User: What surface does this nanobody cover on its target, a bacterial metal-sulfur cluster assembly factor?

Target: MVDKEKVITALRDVYDPEIGVNVVDLGLIKELKIDNDNVTVDMVLTIPGCPLREYMISQVRETVESVEGVKSVTVNLLDDVWSW

Starting nanobody: QVQLQESGGGLVQAGGSLRLSCAASGSIDDIIRDDWDRQAPGKQRELVATIKSDGSTDYADSVKGRFTISRDNAKNTVYLQMNSLKPEDTAVYYCNATERTDVGIRVKYWGQGTQVTVSS

Structure prediction before any mutation:
């Protein structure tokens, strides 16, 4: 059974390489969808069209996949502009 | 962990009524919205009804006037009262709950679904 707090804690280990702050504290993670063992992460990037887009997506996916009980992860990059 | 359990589905004749329940259990921070969706065979899942934490509601045009969503906060339970049922209401009905965590992330949960079958 997937624990939302463990997912959020794990995501604090994923950093934006340009800013040096983790994706949770930056507010890049907007929604987690938990369906049994399947987790979907809806996120934004600090800059639309960021050249590190695929890197960030893969870091988020791999990190959440390592959380106890998670079997699959989908990462959706939202079109929304990052804002505080 | 949060779990949603739907109940109240079944077989009913056209014109009849059913009341679906969605009970939430486990650790939830702050529910901001509950939804009922449905999915008929071969169709995409569609939003049927929403109730927000301020009590406001919204409905799909196809069910307006026939369905009513409500929430009992003391029981952590959301209801869908379905009246004047039609064969086209036949579907698996899913409840969804969205919470907001103390770090601002929204977390959405789904139930397993309950079958509603309306015979002509």
């Amino acid at each position: 059974m997937v624990d939302k707090e463990k997912v959020i804690t794990a995501l604090r280990d994923v950093y934006d390489p340009e800013i040096g702050v983790n994706v949770v504290d930056l507010g890049l993670i907007k929604e987690l969808k938990i369906d049994n063992d399947n987790v979907t992460v809806d996120m934004v990037l600090t800059i639309p069209g960021c050249p590190l887009r695929e890197y960030m997506i893969s870091q988020v996916r791999e990190t959440v996949e390592s959380v106890e009980g998670v079997k699959s992860v989908t990462v959706n990059l939202l079109d929304d502009v990052w804002s505080w | 962990q949060v779990q949603l359990q739907e109940s109240g589905g079944g077989l009913v004749q056209a014109g009849g009524s059913l009341r679906l329940s969605c009970a939430a259990s486990g650790s939830i921070d702050d529910i901001i919205r509950d939804d009922w969706d449905r999915q008929a065979p071969g169709k995409q899942r569609e939003l049927v009804a929403t109730i927000k934490s301020d009590g406001s509601t919204d409905y799909a045009d196809s069910v307006k006037g026939r369905f009513t969503i409500s929430r009992d906060n003391a029981k952590n339970t959301v209801y869908l009262q379905m009246n004047s049922l039609k064969p086209e209401d036949t579907a698996v009905y899913y409840c969804n709950a969205t919470e907001r965590t103390d770090v601002g992330i929204r977390v959405k949960y789904w139930g397993q679904g309950t079958q509603v079958t309306v015979s002509s």

Advisor: It covers the target's N-terminus, the helix residues Lys4, Ile8 and Val24, and the stretch from Ile29 to Ile34, mostly a strand. The binder's CDR3 makes most contacts, with Arg106 and Lys108 hydrogen-bonding to that strand, backbone to backbone. Numbering is sequential along each chain. All structures and outcomes here are computed, not measured. Each variant is compared with the template, the best design so far.

User: What happens with the binder's Ser27 to Gln and Arg106 to Asp?

Advisor: The pair is predicted to be tolerated, and the template stays. Gln27 only grazes the target's Lys4. Asp106 trades a salt bridge to the target's Glu31 for a like-charge encounter, but keeps the backbone bonds to Lys30 and Leu32, which may matter more than charge.

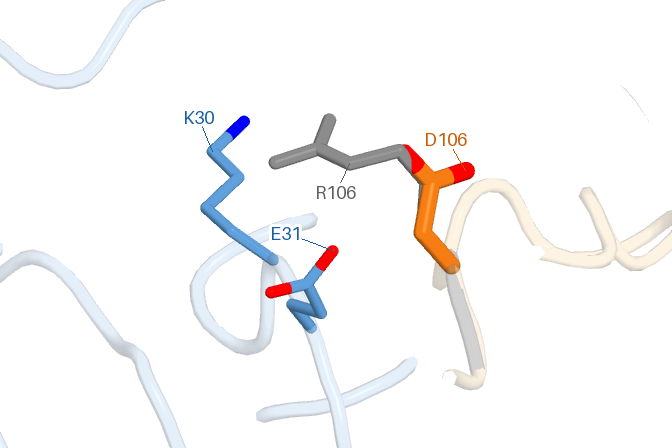
Arg106 to Asp beside the target's Lys30 and Glu31, with the old side chain gray, the new orange and the target's residues blue. These views use one predicted model apiece and draw its polar contacts as dashes; the discussion ignores those that don't recur across predictions.

User: And Ile105 to Pro with Arg106 to Lys?

Advisor: Predicted affinity falls sharply. Pro105 keeps most of isoleucine's contacts but misses the target's Val24, and Lys106 loses Glu31. Since losing that salt bridge was tolerated before, the rigid proline is the likelier cause.

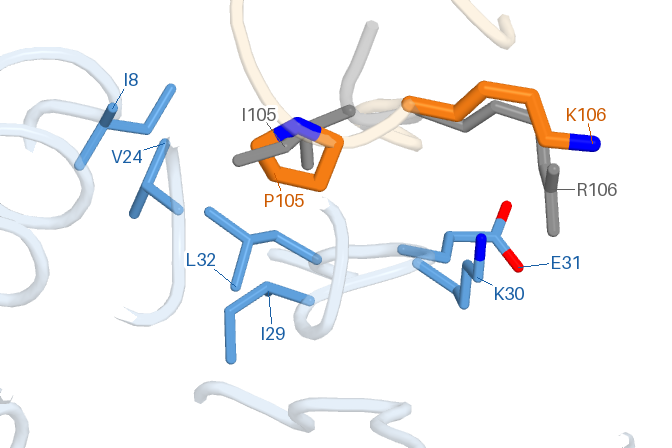
Ile105 to Pro and Arg106 to Lys near the target's Ile8, Val24 and Glu31.

User: What about Val103 to Asp, Ile105 to Ala and Tyr109 to Asp?

Advisor: These are expected to hurt badly, and no reliable binding pose emerges. The original side chains touch the target's hydrophobic Ile8, Val24, Ile29, Leu32 and Ile34, which two charges and a small alanine probably cover poorly.

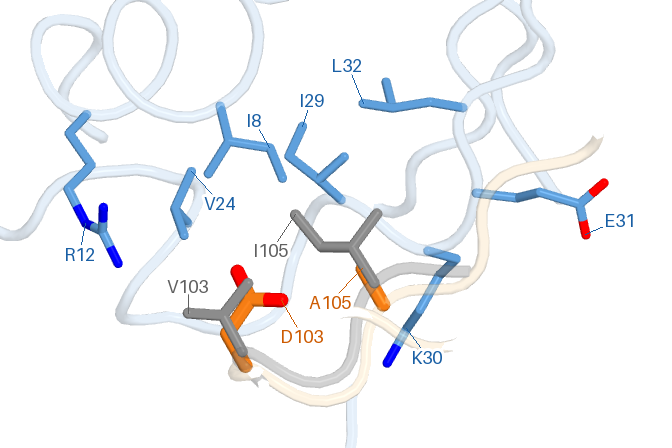
Val103 to Asp and Ile105 to Ala, overlaid on the template's pose near the target's Ile8, Val24 and Ile29.

User: How do Ile105 to Val, Val107 to Phe and Lys108 to Gln fare?

Advisor: They are predicted to be very damaging. Val105 keeps only the target's Ile29 and Leu32, while Phe107 and Gln108 retain their predecessors' partners. Reduced hydrophobic coverage or phenylalanine's bulk may outweigh the new salt bridges elsewhere.

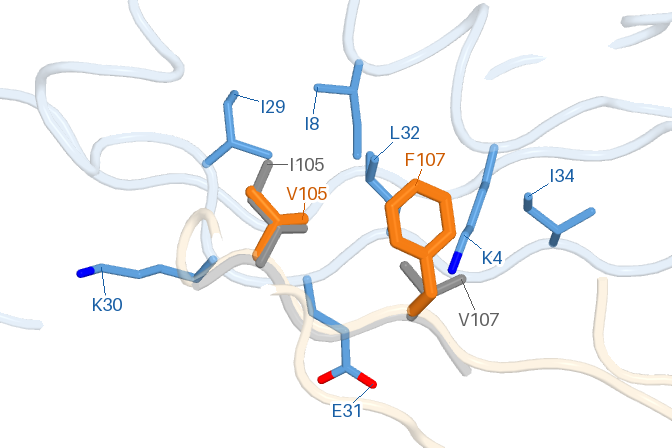
Ile105 to Val and Val107 to Phe near the target's Lys4, Ile8, Leu32 and Ile34.

User: Ile105 to His with Arg106 to Gly?

Advisor: Predicted affinity drops steeply, and the binder cannot be placed with confidence. Histidine brings polarity to a hydrophobic patch, and flexible glycine may loosen the strand pairing.

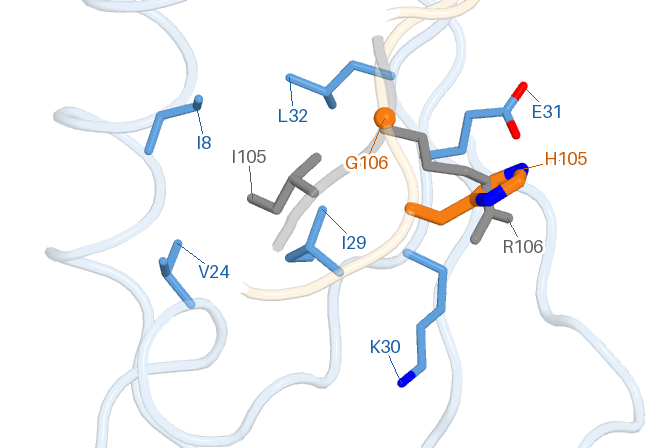
Ile105 to His and Arg106 to Gly, overlaid on the template's pose near the target's Ile8 and Ile29 through Leu32.

User: What do Asp34 to Thr and Glu99 to Gln do?

Advisor: Predicted affinity holds about level, so neither is kept. The binder's position 34 has no stable contact either way. Gln99 replaces the salt bridge to the target's Lys4 with a hydrogen bond, suggesting that a neutral polar partner suffices.

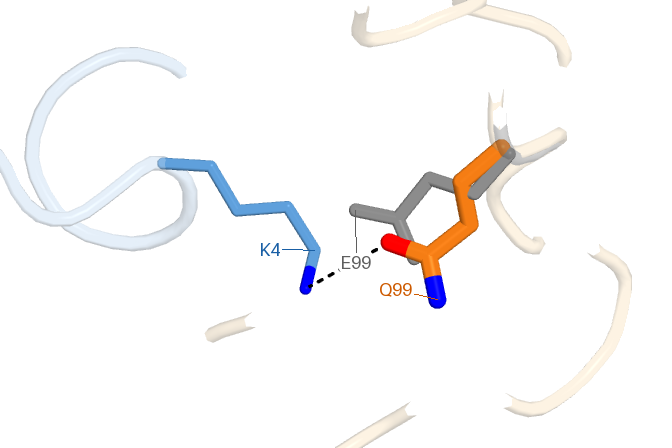
Glu99 to Gln beside the target's Lys4.

User: And Ser27 to Gly, Val107 to Leu and Tyr109 to Leu?

Advisor: This variant is expected to hurt. Gly27 stays clear of the target, Leu107 keeps valine's partners, and Leu109 only brushes the target's Ile34, where tyrosine packed. The binder's Ile105 also loses the target's Ile8, so the loop may sit less snugly.

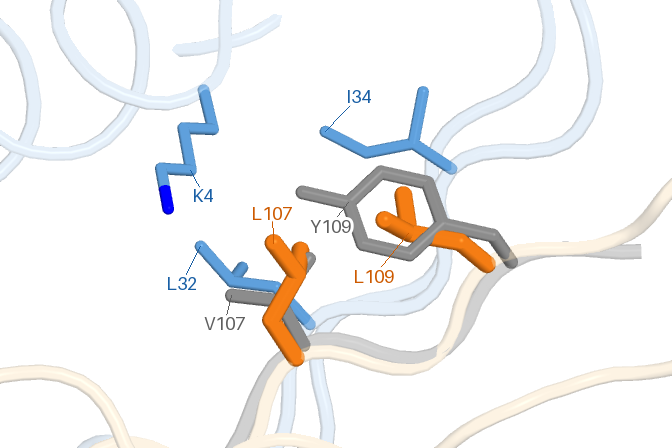
Val107 to Leu and Tyr109 to Leu near the target's Lys4, Leu32 and Ile34.

User: What about Arg106 to Tyr with Val107 to Thr?

Advisor: The pair is predicted to be severely damaging, leaving no dependable pose. Threonine puts a hydroxyl where valine met the target's Leu32 and Ile34, which may be costly, but tyrosine could also contribute.

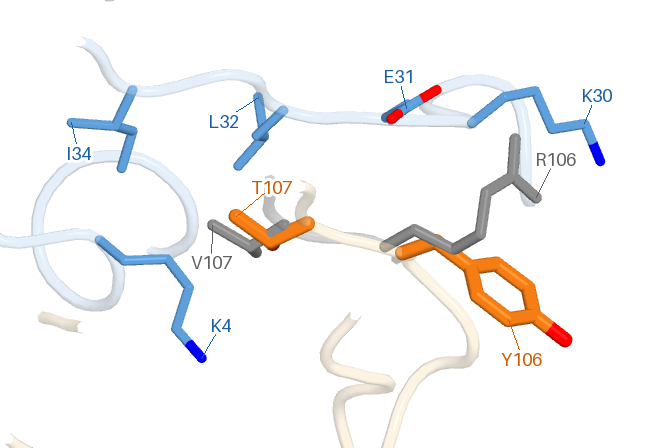
Arg106 to Tyr and Val107 to Thr with the target's Lys4, Glu31, Leu32 and Ile34.

User: How about Thr101 to Leu and Tyr109 to Gln?

Advisor: Predicted affinity rises, and this becomes the template. Leu101 only skims the target's Lys4 and Ile8, and Gln109 touches Ile34 less than tyrosine did. The gain may come from the binder's framework: Arg45 forms a salt bridge with the target's Asp35, while Gln1 and Trp110 hydrogen-bond to the backbone of Lys4 and Ile34, respectively. Neither substitution can be credited alone.

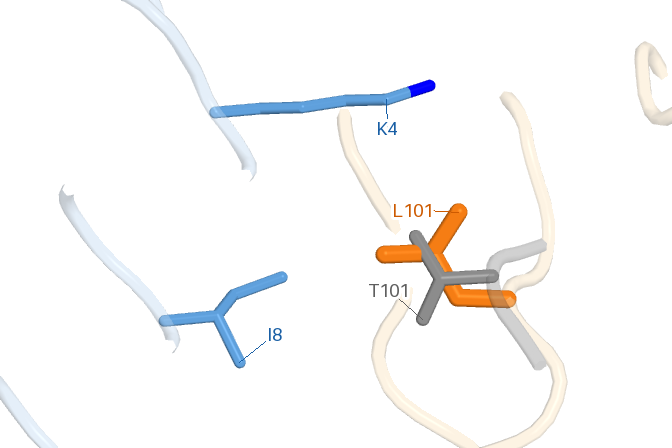
Thr101 to Leu near the target's Lys4 and Ile8.

User: From there, Glu99 to Asp and Val107 to Thr?

Advisor: That is expected to hurt. Asp99 keeps the salt bridge to the target's Lys4, and Thr107 adds a hydrogen bond to it, but the binder's Ile105 loses the target's Leu32. A polar group at 107 may disturb the neighboring hydrophobic packing.

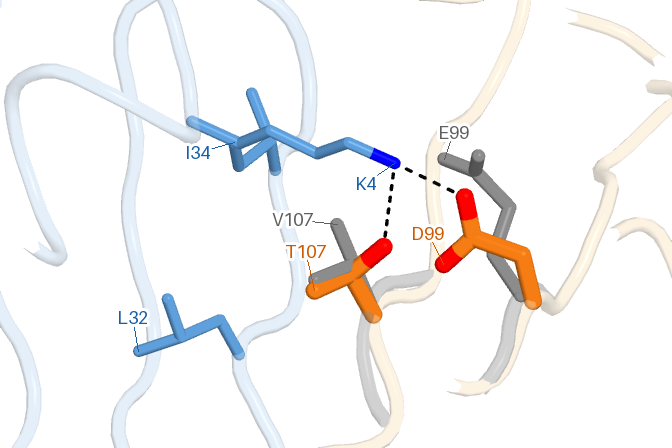
Glu99 to Asp and Val107 to Thr near the target's Lys4, Leu32 and Ile34.

User: What about Arg100 to Leu with Val103 to Ile?

Advisor: They are predicted to be advantageous, and both enter the template. Position 100 makes no lasting contact before or after. The larger Ile103 rests on the target's Ile8, whereas valine lay against Val24. That may be a better hydrophobic fit, though Leu100 could act indirectly.

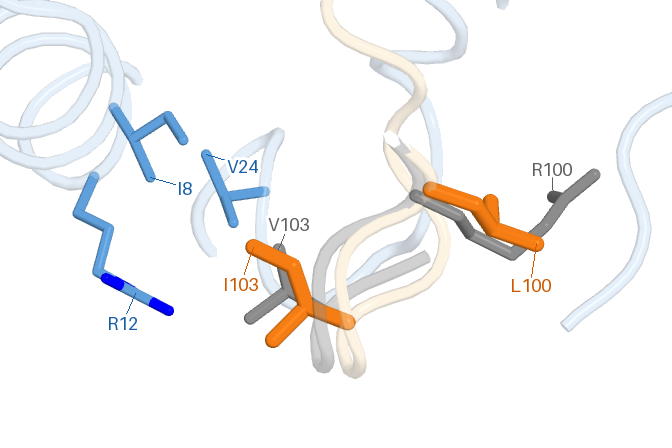
Arg100 to Leu and Val103 to Ile, with the target's Ile8, Arg12 and Val24.

User: And Asp30 to Asn, Asp34 to Thr and Ser56 to Gly?

Advisor: Predicted affinity is essentially unchanged, and the template stands. These CDR1 and CDR2 positions make no steady contact with the target in either form.

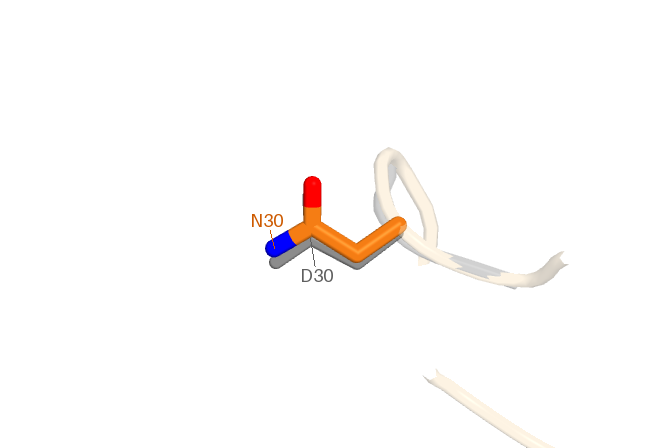
Asp30 to Asn, with no target residue near enough to draw.

User: Asp30 to Asn with Lys52 to Tyr?

Advisor: These are predicted to be tolerated but bring no gain, so they are left out. The binder's position 52, in CDR2, likewise stays off the target.

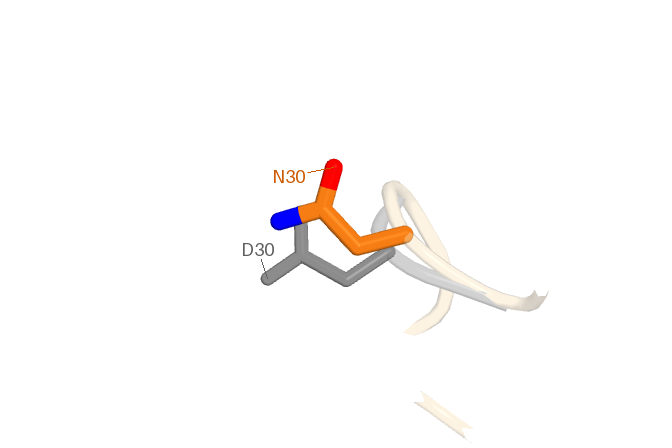
Asp30 to Asn, without any target residue in range.

User: What about Asp29 to Gly, Asp30 to Asn and Ser56 to Gly?

Advisor: This set is expected to help and becomes the template. The contacts don't explain why: none of these positions steadily touches the target, and the binder's Gln112 loses a hydrogen bond to the target's Asn36. The other two substitutions appeared in a neutral variant, which points to Gly29 without isolating it.

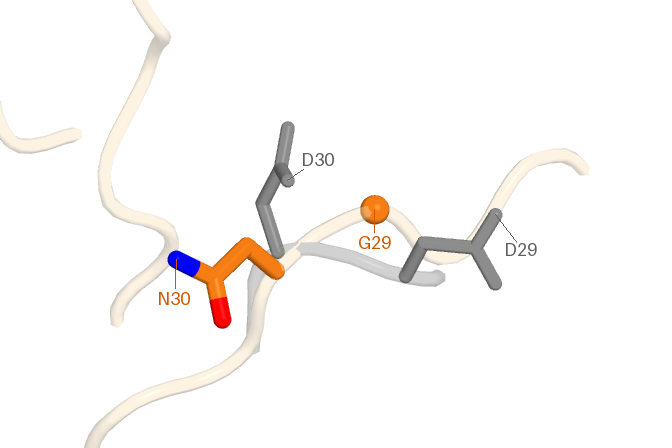
Asp29 to Gly and Asp30 to Asn, with no target residue close enough to show.

User: How do Ile105 to Tyr and Arg106 to Met fare?

Advisor: Predicted affinity falls heavily, with no trustworthy pose. Tyrosine may be too bulky where isoleucine meets the target's Ile29, and methionine cannot form arginine's salt bridge.

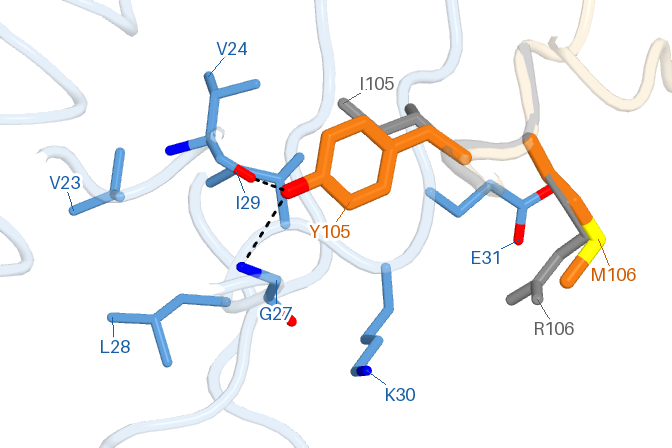
Ile105 to Tyr and Arg106 to Met near the target's Val24, Ile29 and Glu31.

User: And Arg106 to Leu with Val107 to Thr?

Advisor: They are expected to hurt greatly. Leu106 keeps the backbone bonds but loses the salt bridge to the target's Glu31, and Thr107 touches Lys4 as valine did. These small contact changes hardly explain the drop, though each variant with Thr107 has fared worse.

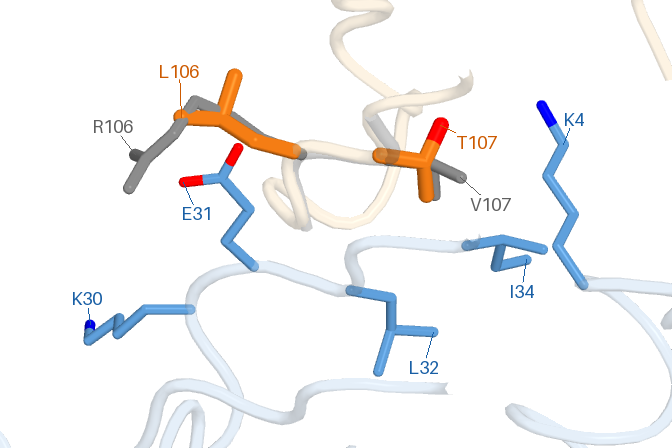
Arg106 to Leu and Val107 to Thr near the target's Lys4, Glu31 and Leu32.

User: What about Glu99 to Thr, Ile103 to Thr and Ile105 to Val?

Advisor: The combination is predicted to be highly damaging. Thr99 loses the salt bridge to the target's Lys4, Thr103 shifts from Ile8 to Val24, and the binder's Trp110 loses its backbone bond to Ile34. Val105 gains the target's Ile8 and Leu32, apparently without making up for those losses.

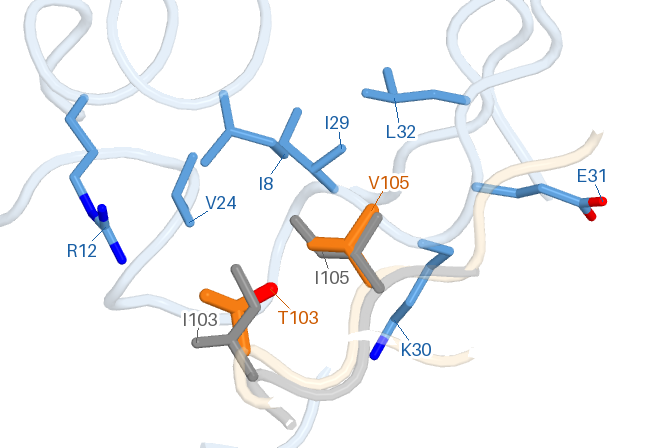
Ile103 to Thr and Ile105 to Val near the target's Ile8, Val24, Ile29 and Leu32.

User: Which design is best overall?

Advisor: The one carrying Asp29 to Gly, Asp30 to Asn, Ser56 to Gly, Arg100 to Leu, Thr101 to Leu, Val103 to Ile and Tyr109 to Gln. Its predicted affinity is far above the start's, and its interface is modelled with confidence.

Final nanobody: QVQLQESGGGLVQAGGSLRLSCAASGSIGNIIRDDWDRQAPGKQRELVATIKSDGGTDYADSVKGRFTISRDNAKNTVYLQMNSLKPEDTAVYYCNATELLDIGIRVKQWGQGTQVTVSS

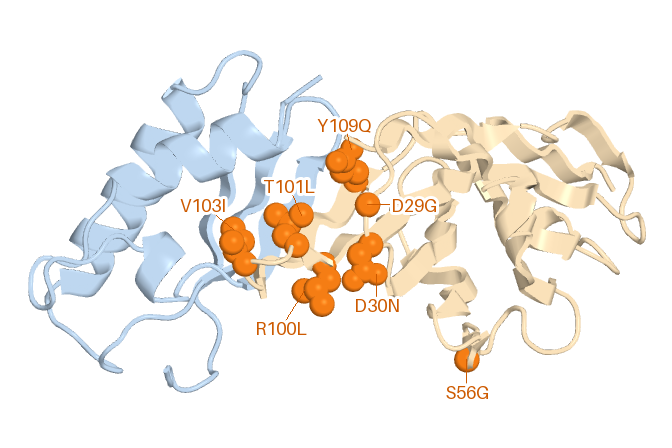
The final complex, with the target pale blue, the binder pale orange and the changed side chains as orange spheres.

User: What does this target want from a binder?

Advisor: The predictions favor a CDR3 that pairs with the target's strand: binder positions 106, 108 and 110 bond through their backbones to Lys30, Leu32 and Ile34. Beside them, they favor branched hydrophobic side chains, with Ile103 on the target's Ile8, Ile105 on Ile29 and Val107 against Lys4.

The target's Lys4 also suits an acidic or amide partner at binder position 99. The binder's Arg45 and Arg106 complement the target's Asp35 and Glu31, although the Glu31 bridge appears dispensable. In the framework, Gln1 and Gln3 hold the target's N-terminus.

The predictions disfavor replacing Ile105 or Val107, or making position 103 polar. Every such variant fares worse, though each also carries other substitutions.